The target is the divalent-cation tolerance protein CutA from Planctomycetaceae.

Target sequence: MSQTGCQLIYSTTSSVEEATSIGKTLVHERLAACVNILPGMQSIYQWQGQTEMAQEAVLLVKTTTDHSREVIARIETLHSYDCPAVVVLDIATGSLNYLNWLRDQVEE

Starting minibinder sequence: GLSSREKLKKLKELRRAFANGREYDEEELRELLKEIFKNDPEYMKLVEEFFSDEKSYEEKISILVELNSRMRRVVREEENQ

A model of the two together, with the target as the first chain:
């Protein structure tokens, strides 16, 4: 199975403002080709034996495999949470033109 | 000596090796960072923090990314003259 070398990194933040700040930093530093921010997300999870609910935002980062550990580290250091959700999804396939653009944005 | 563009390329290579747990020449990175930032006390503090025992591996990755971003701005400014 061929690998595009491109990745979608999923993270959640406490607010749209936080997602925007982190996303701008990642794009400015050329660690991400682009980011997408989805407001109005509700998280449900167990914490200390209690079911908790929080209003959050989704931060989606488009990058390459070669940059993924740097993106993870950068999100973790910029994030307000001690243990933020940051997970990597491999892009199995996609529009050739779009994936070429993606790679070009993070290349020097 | 290396040009600013060549120094940026080398820094990117060393940064990526560090971030991905690959073998790299630590003394080469130290000398490179000192040369790039010798006249910039703010960023020289970050260089010192990178080589200290005070930062986690992940924090050190973030420091290198920040130093690389600063160097990229330097190169862009020089090429726009």
């Amino acid at each position: 199975m061929s690998q595009t070398g491109c990745q979608l990194i999923y993270s959640t933040t406490s607010s749209v403002e936080e997602a925007t700040s982190i996303g701008k930093t990642l794009v400015h530093e050329r660690l991400a080709a682009c980011v997408n921010i989805l407001p109005g997300m509700q998280s449900i999870y167990q914490w200390q034996g209690q079911t908790e609910m929080a209003q959050e935002a989704v931060l989606l980062v488009k990058t390459t495999t070669d940059h993924s550990r740097e993106v993870i580290a950068r999100i973790e250091t910029l994030h307000s949470y001690d243990c933020p959700a940051v997970v990597v999804l491999d892009i199995a396939t996609g529009s050739l033109n779009y994936l070429n653009w993606l790679r070009d944005q993070v290349e020097e | 000596g290396l040009s600013s563009r060549e120094k940026l390329k080398k820094l990117k290579e060393l940064r990526r090796a560090f971030a991905n747990g690959r073998e790299y020449d630590e003394e080469e990175l130290r000398e490179l960072l000192k040369e790039i930032f010798k006249n910039d006390p703010e960023y020289m503090k970050l260089v010192e923090e990178f080589f200290s025992d005070e930062k986690s591996y992940e924090e050190k990755i973030s420091i290198l990314v920040e130093l690389n971003s600063r160097m990229r701005r330097v190169v862009r400014e020089e090429e726009n003259q």

All structures and effects on binding are computed, not measured, and reflect a model's assessment of the predicted interface.

## Round 1: Position 5

Histidine in place of Arg5, in helix 1 of the binder, is predicted to be neutral. Neither side chain makes a lasting contact with the target, which probably explains the indifference. Elsewhere, binder Glu58 settles against target Ala73, near the like charge of target Glu76. The starting design remains the parent, the design on which the next change is made.

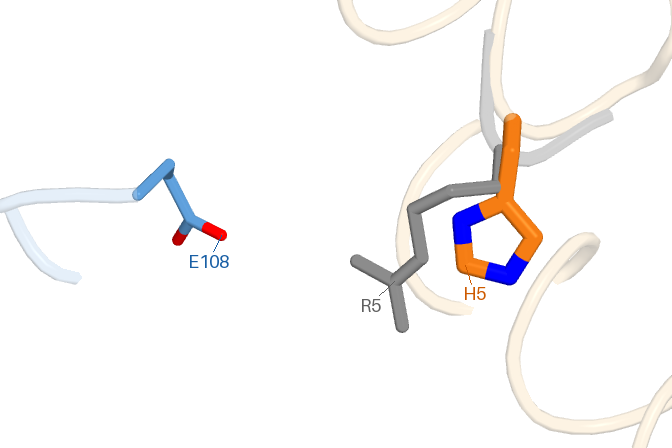
Histidine (orange) in place of binder Arg5 (gray), with target Glu108 in blue. Dashes in these pictures mark polar contacts in a single prediction; the text follows the consensus of the predictions, so the two can differ.

## Round 2: Position 15

With phenylalanine in place of Arg15 in helix 1, predicted binding is much weaker. The arginine lies against target Glu70 and forms a salt bridge with it, whereas the variant cannot be placed reliably on the target. An aromatic ring offers a carboxylate no complementary charge, so the loss of the ion pair is a likely cause. Arg15 stays.

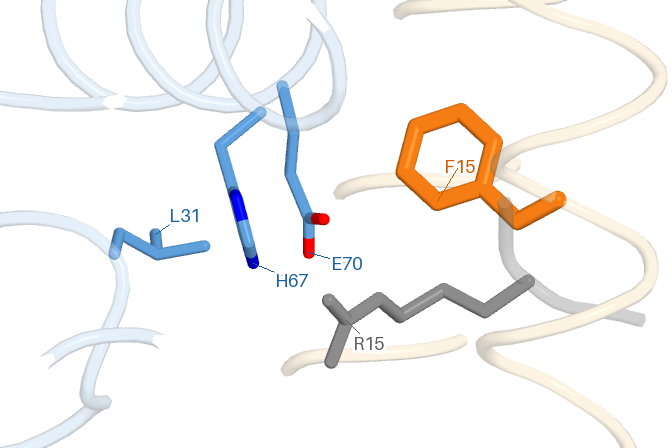
Phenylalanine in place of binder Arg15, with target Leu31, His67 and Glu70.

## Round 3: Position 59

Aspartate in place of Glu59, in helix 4, leaves predicted binding about the same. Both acids only graze target Thr77, so shortening the side chain while keeping its charge appears to disturb little. The parent is retained.

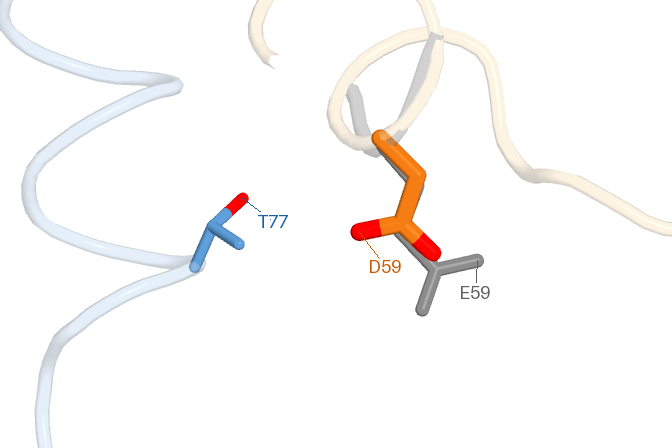
Aspartate in place of binder Glu59, with target Thr77.

## Round 4: Position 16

Leucine in place of Arg16, in helix 1, makes the design more likely to bind, by the model. The arginine forms a salt bridge with target Asp66 and both hydrogen-bonds to and rests against target His67. Leucine makes only light contact with these two residues and target Glu70.

The contacts alone do not explain the gain. Leucine favors helices and has less flexibility to lose on binding, which may outweigh polar interactions that compete with water. The Leu16 variant becomes the parent.

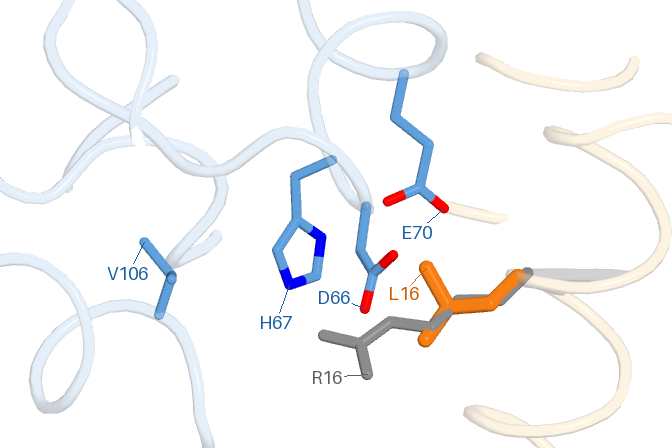
Leucine in place of binder Arg16, with target Asp66, His67, Glu70 and Val106.

## Round 5: Position 65

Phenylalanine in place of Val65, in helix 4, is predicted to be deleterious. Valine nestles among target Glu29, Leu31 and Glu70, and the ring keeps only the first two contacts. Binder Arg15 and Arg72 gain salt bridges to target Glu107, but Arg15 loses its packing against target Glu70, and Arg72 its hydrogen bond to the backbone of target Glu29. Binder Ser62 also stops packing against target Thr77. The pattern suggests that the ring is too large for the site and shifts its neighbors. Val65 is kept.

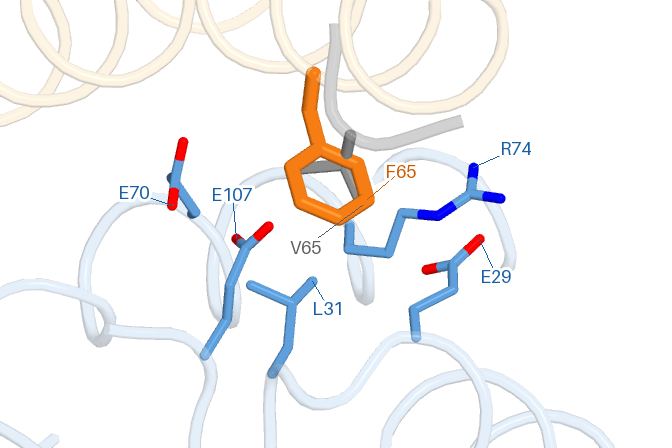
Phenylalanine in place of binder Val65, with target Glu29, Leu31, Glu70, Arg74 and Glu107.

## Round 6: Position 20

Predicted binding is weaker with serine in place of Asn20 in helix 1. In the parent, the asparagine hydrogen-bonds to the backbone of target Asp66, while serine merely brushes target Arg69. Serine is also polar, but it is probably too short to reach the same partner. The change is dropped.

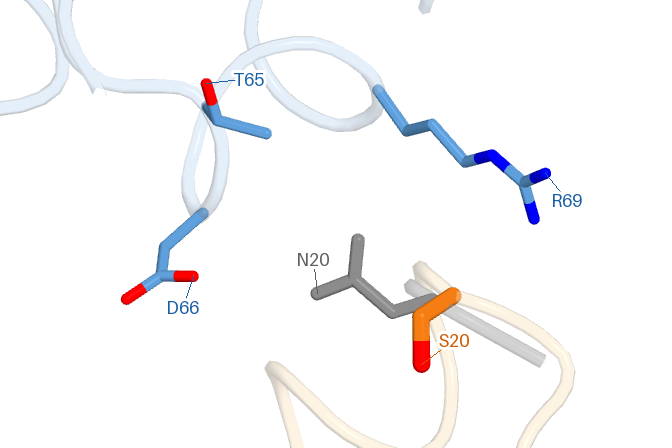
Serine in place of binder Asn20, with target Thr65, Asp66 and Arg69.

## Round 7: Positions 15, 62 and 66

This round combines isoleucine in place of Arg15, tryptophan in place of Ser62 and glutamine in place of Glu66. By the model, the variant is far less likely to bind, and no dependable complex emerges.

In the parent, Arg15 pairs with target Glu70. On helix 4, Ser62 packs against and hydrogen-bonds to target Thr77, and Glu66 forms a salt bridge with target Arg74. Removing ion pairs while forcing a large ring into a close contact could be costly, but the effects cannot be separated here. None of the changes is kept.

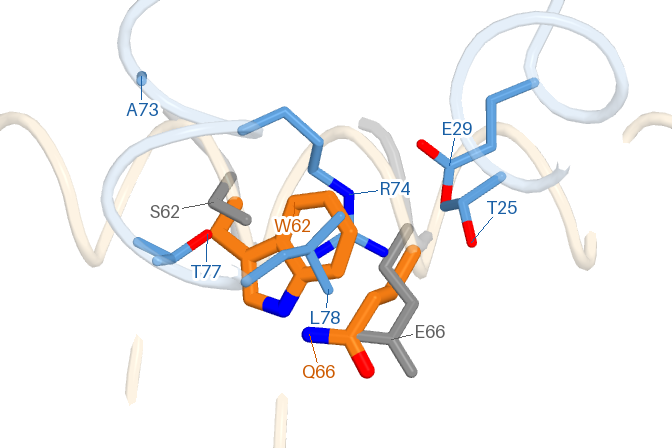
Tryptophan and glutamine in place of binder Ser62 and Glu66, overlaid on the parent's pose, with target residues including Glu29, Arg74 and Thr77.

## Round 8: Position 76

Lysine in place of Arg76, late in binder helix 4, is predicted to be neutral. The positive charge is preserved, and neither residue engages the target consistently. Binder Arg72 loses its hydrogen bond to the backbone of target Glu29 at no evident cost. The parent stands.

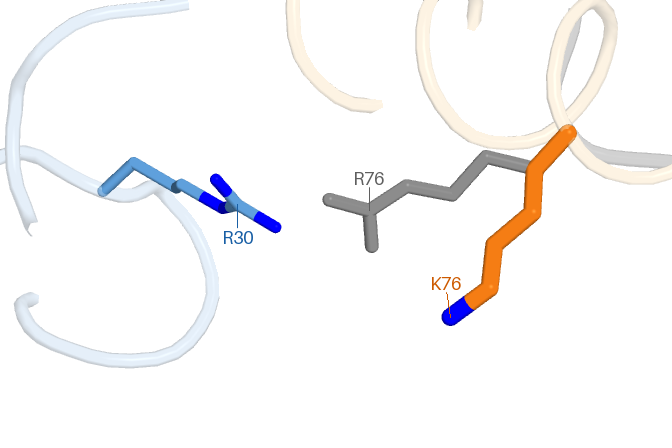
Lysine in place of binder Arg76, with target Arg30.

## Round 9: Position 61

With serine in place of Ile61 in helix 4, predicted binding is stronger. Isoleucine presses against target Glu70 and Ala73, which serine scarcely reaches, so added contact is not the explanation. A small polar group may be easier to accommodate beside the charged Glu70 than a branched hydrocarbon. Ser61 joins Leu16 in the new parent.

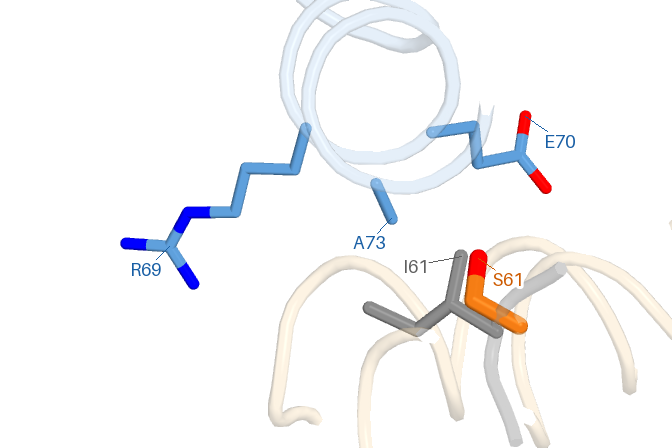
Serine in place of binder Ile61, with target Arg69, Glu70 and Ala73.

## Round 10: Position 66

Lysine in place of Glu66 is predicted to be strongly deleterious. In the current parent the glutamate only skims target Glu29 and Arg74, whereas lysine lies directly against Arg74. Bringing two positive groups together is a plausible source of the penalty.

Elsewhere, binder Lys12 trades a hydrogen bond to the backbone of target Glu107 for packing against target Glu108, and binder Arg72 gains a salt bridge to that same Glu108. These shifts evidently do not compensate, and the lysine is not adopted.

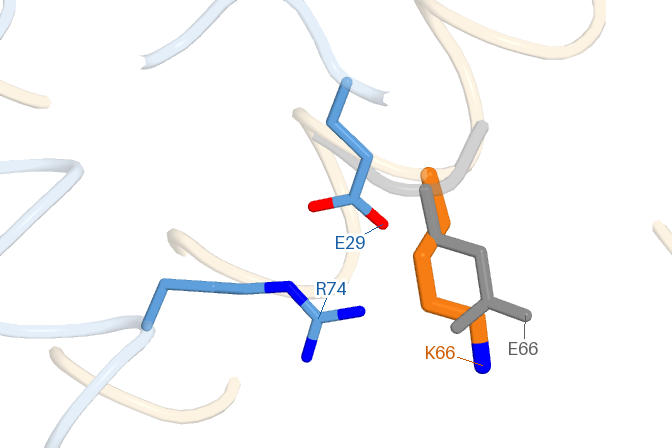
Lysine in place of binder Glu66, with target Glu29 and Arg74.

## Round 11: Positions 59, 66 and 76

Helix 4 receives threonine in place of Glu59, glutamine in place of Glu66 and glutamate in place of Arg76. The resulting design is more likely to bind, by the model.

In the parent, Arg76 now sits near the like charge of target Arg30, and glutamate turns that encounter into a salt bridge. Binder Gln66 rests against target Arg74, as lysine does in round 10, but without a positive charge. Binder Thr59, like its predecessor, hardly meets target Thr77. Binder Lys12 makes the same exchange of contacts as in round 10, so that shift alone is unlikely to decide the outcome.

The new ion pair is an attractive explanation, although no variant isolates it. All three changes pass into the parent.

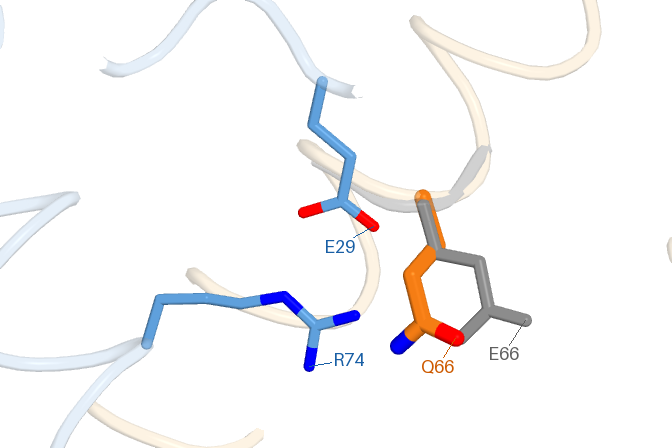
Glutamine in place of binder Glu66, with target Glu29 and Arg74.

## Round 12: Positions 57, 58 and 69

Arginine in place of Tyr57, arginine in place of Glu58 and asparagine in place of Ser69, all in helix 4, together make predicted binding much weaker. The model finds no convincing arrangement for the complex.

In the parent, Tyr57 lightly contacts target Arg69 and Ala73, and Ser69 grazes target His28 and Glu29. Binder Glu58 lies against target Ala73, close to target Glu76. Reversing its charge might look helpful, but the two new arginines could also be repelled by target Arg69. The cause remains unresolved, and the parent is unchanged.

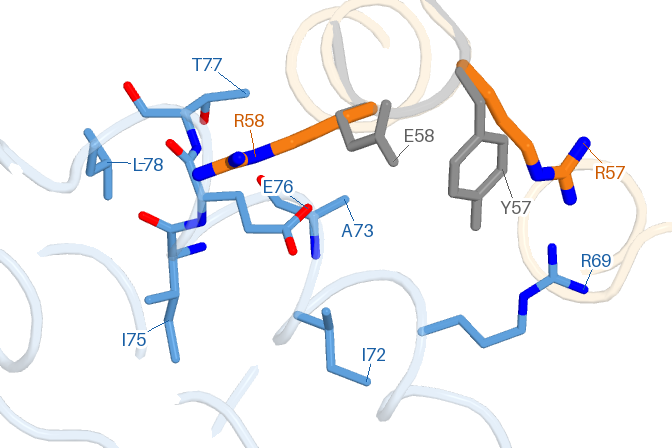
Arginines in place of binder Tyr57 and Glu58, overlaid on the parent's pose, with target residues including Arg69, Ala73 and Glu76.

## Round 13: Positions 21, 58 and 68

The changes are glutamate in place of Gly21, methionine in place of Glu58 and glutamine in place of Asn68. The set is predicted to be highly deleterious, leaving the binder's position uncertain.

Of the original residues, only Glu58 has substantial contact, with target Ala73. Binder Gly21, in a loop, just reaches target Arg69, and binder Asn68, in helix 4, just reaches target Glu108. Glycine may permit a loop shape that glutamate resists, or position 58 may be sensitive to replacement, but the combination cannot distinguish these ideas. It is set aside.

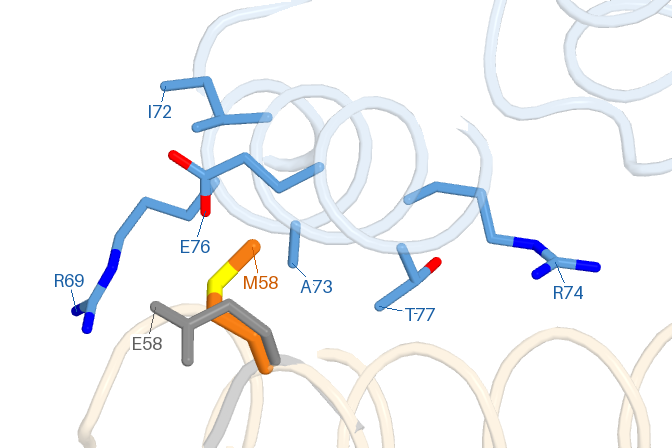
Methionine in place of binder Glu58, overlaid on the parent's pose, with target residues including Ala73, Glu76 and Thr77.

## Round 14: Positions 20, 72 and 76

With glutamate in place of Asn20, aspartate in place of Arg72 and glutamine in place of the binder's Glu76, the design is far less likely to bind, by the model. No trustworthy bound structure results.

Each replaced residue has a polar partner in the parent. Asn20 hydrogen-bonds to the backbone of target Asp66, and Glu76 pairs with target Arg30. Binder Arg72 hydrogen-bonds to the backbone of target His28, forms a salt bridge with target Glu108 and lies along target Arg30 despite their shared charge. The changes probably disrupt these links and bring new acids near acidic target residues, though no single one can be blamed. The parent is retained.

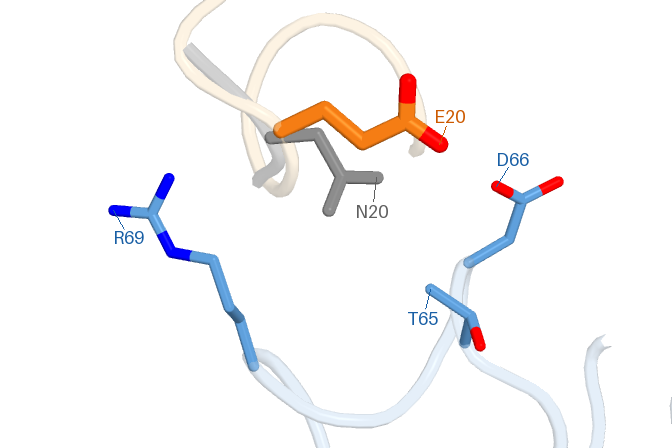
Glutamate in place of binder Asn20, overlaid on the parent's pose, with target Thr65, Asp66 and Arg69.

## Round 15: Position 19

Valine in place of Ala19, in helix 1, makes predicted binding much weaker. Alanine sets its methyl group against target Glu70, while valine contacts both target Arg69 and Glu70. More contact need not mean a better fit: a branched side chain may crowd this close approach, and valine also suits a helix less well. Ala19 stays.

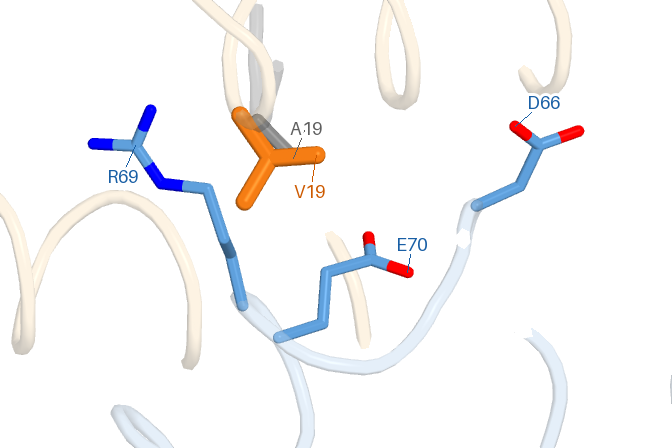
Valine in place of binder Ala19, with target Asp66, Arg69 and Glu70.

## Round 16: Positions 58, 61 and 65

Valine in place of Glu58, lysine in place of Ser61 and histidine in place of Val65 are jointly predicted to be strongly deleterious. The variant has no well-defined placement on the target.

These positions line one face of helix 4, which in the parent meets target Glu29, Leu31, Glu70 and Ala73. A long side chain at 61 and a ring at 65 run against the size preferences suggested by rounds 9 and 5, although the change at 58 may also contribute. None is carried forward.

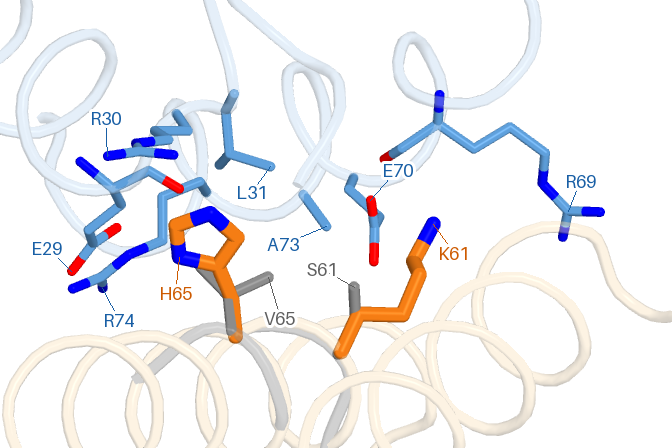
Lysine and histidine in place of binder Ser61 and Val65, overlaid on the parent's pose, with target residues including Glu29, Leu31, Glu70 and Ala73.

## Round 17: Position 57

Predicted binding is essentially unchanged with phenylalanine in place of Tyr57. Either ring makes only glancing contact with target Arg69 and Ala73, suggesting that the tyrosine hydroxyl contributes little. The parent keeps Tyr57.

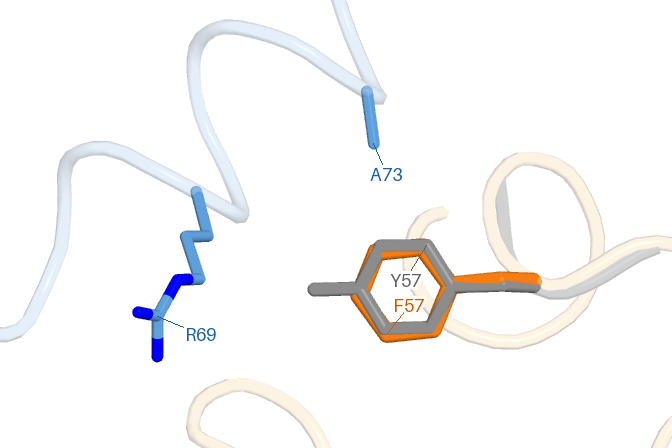
Phenylalanine in place of binder Tyr57, with target Arg69 and Ala73.

## What the predictions favor

The best design of the series comes from round 11. It differs from the start by Leu16, Thr59, Ser61, Gln66 and Glu76, and its predicted binding is much stronger, with a confidently modelled interface.

Final sequence: GLSSREKLKKLKELRLAFANGREYDEEELRELLKEIFKNDPEYMKLVEEFFSDEKSYETKSSILVQLNSRMRRVVEEEENQ

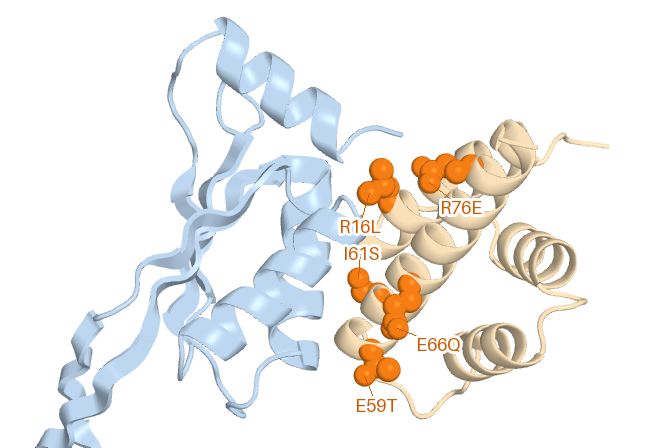
The final complex, with the target pale blue, the binder pale orange and side chains that differ from the start as orange spheres.

On binder helix 1, the predictions favor arginine at 15 to pair with target Glu70, a small alanine at 19 against the same residue, and asparagine at 20 to reach the backbone of target Asp66. Leucine is preferred to arginine at 16, where it rests on target His67 in the final complex. Binder Lys12 adds contacts with target Glu108 and the backbone of target Val106.

On helix 4, they favor compact side chains in the center: serine at 61, and valine at 65 against target Glu29, Leu31 and Glu70. The best design also sets Glu58 against target Ala73, Ser62 in a hydrogen bond with target Thr77, and uncharged Gln66 against target Arg74. Its Arg72 spans target His28, Arg30 and Glu108, and its Glu76 pairs with target Arg30. Support for these five residues comes only from modelled contacts and combined changes.

The predictions argue against removing the charge at binder position 15, adding bulk at 19 or 65, shortening the side chain at 20, or placing a positive charge at 66. Overall, they favor small residues where the helices approach the target closely, surrounded by polar side chains matched to their partners in reach and charge.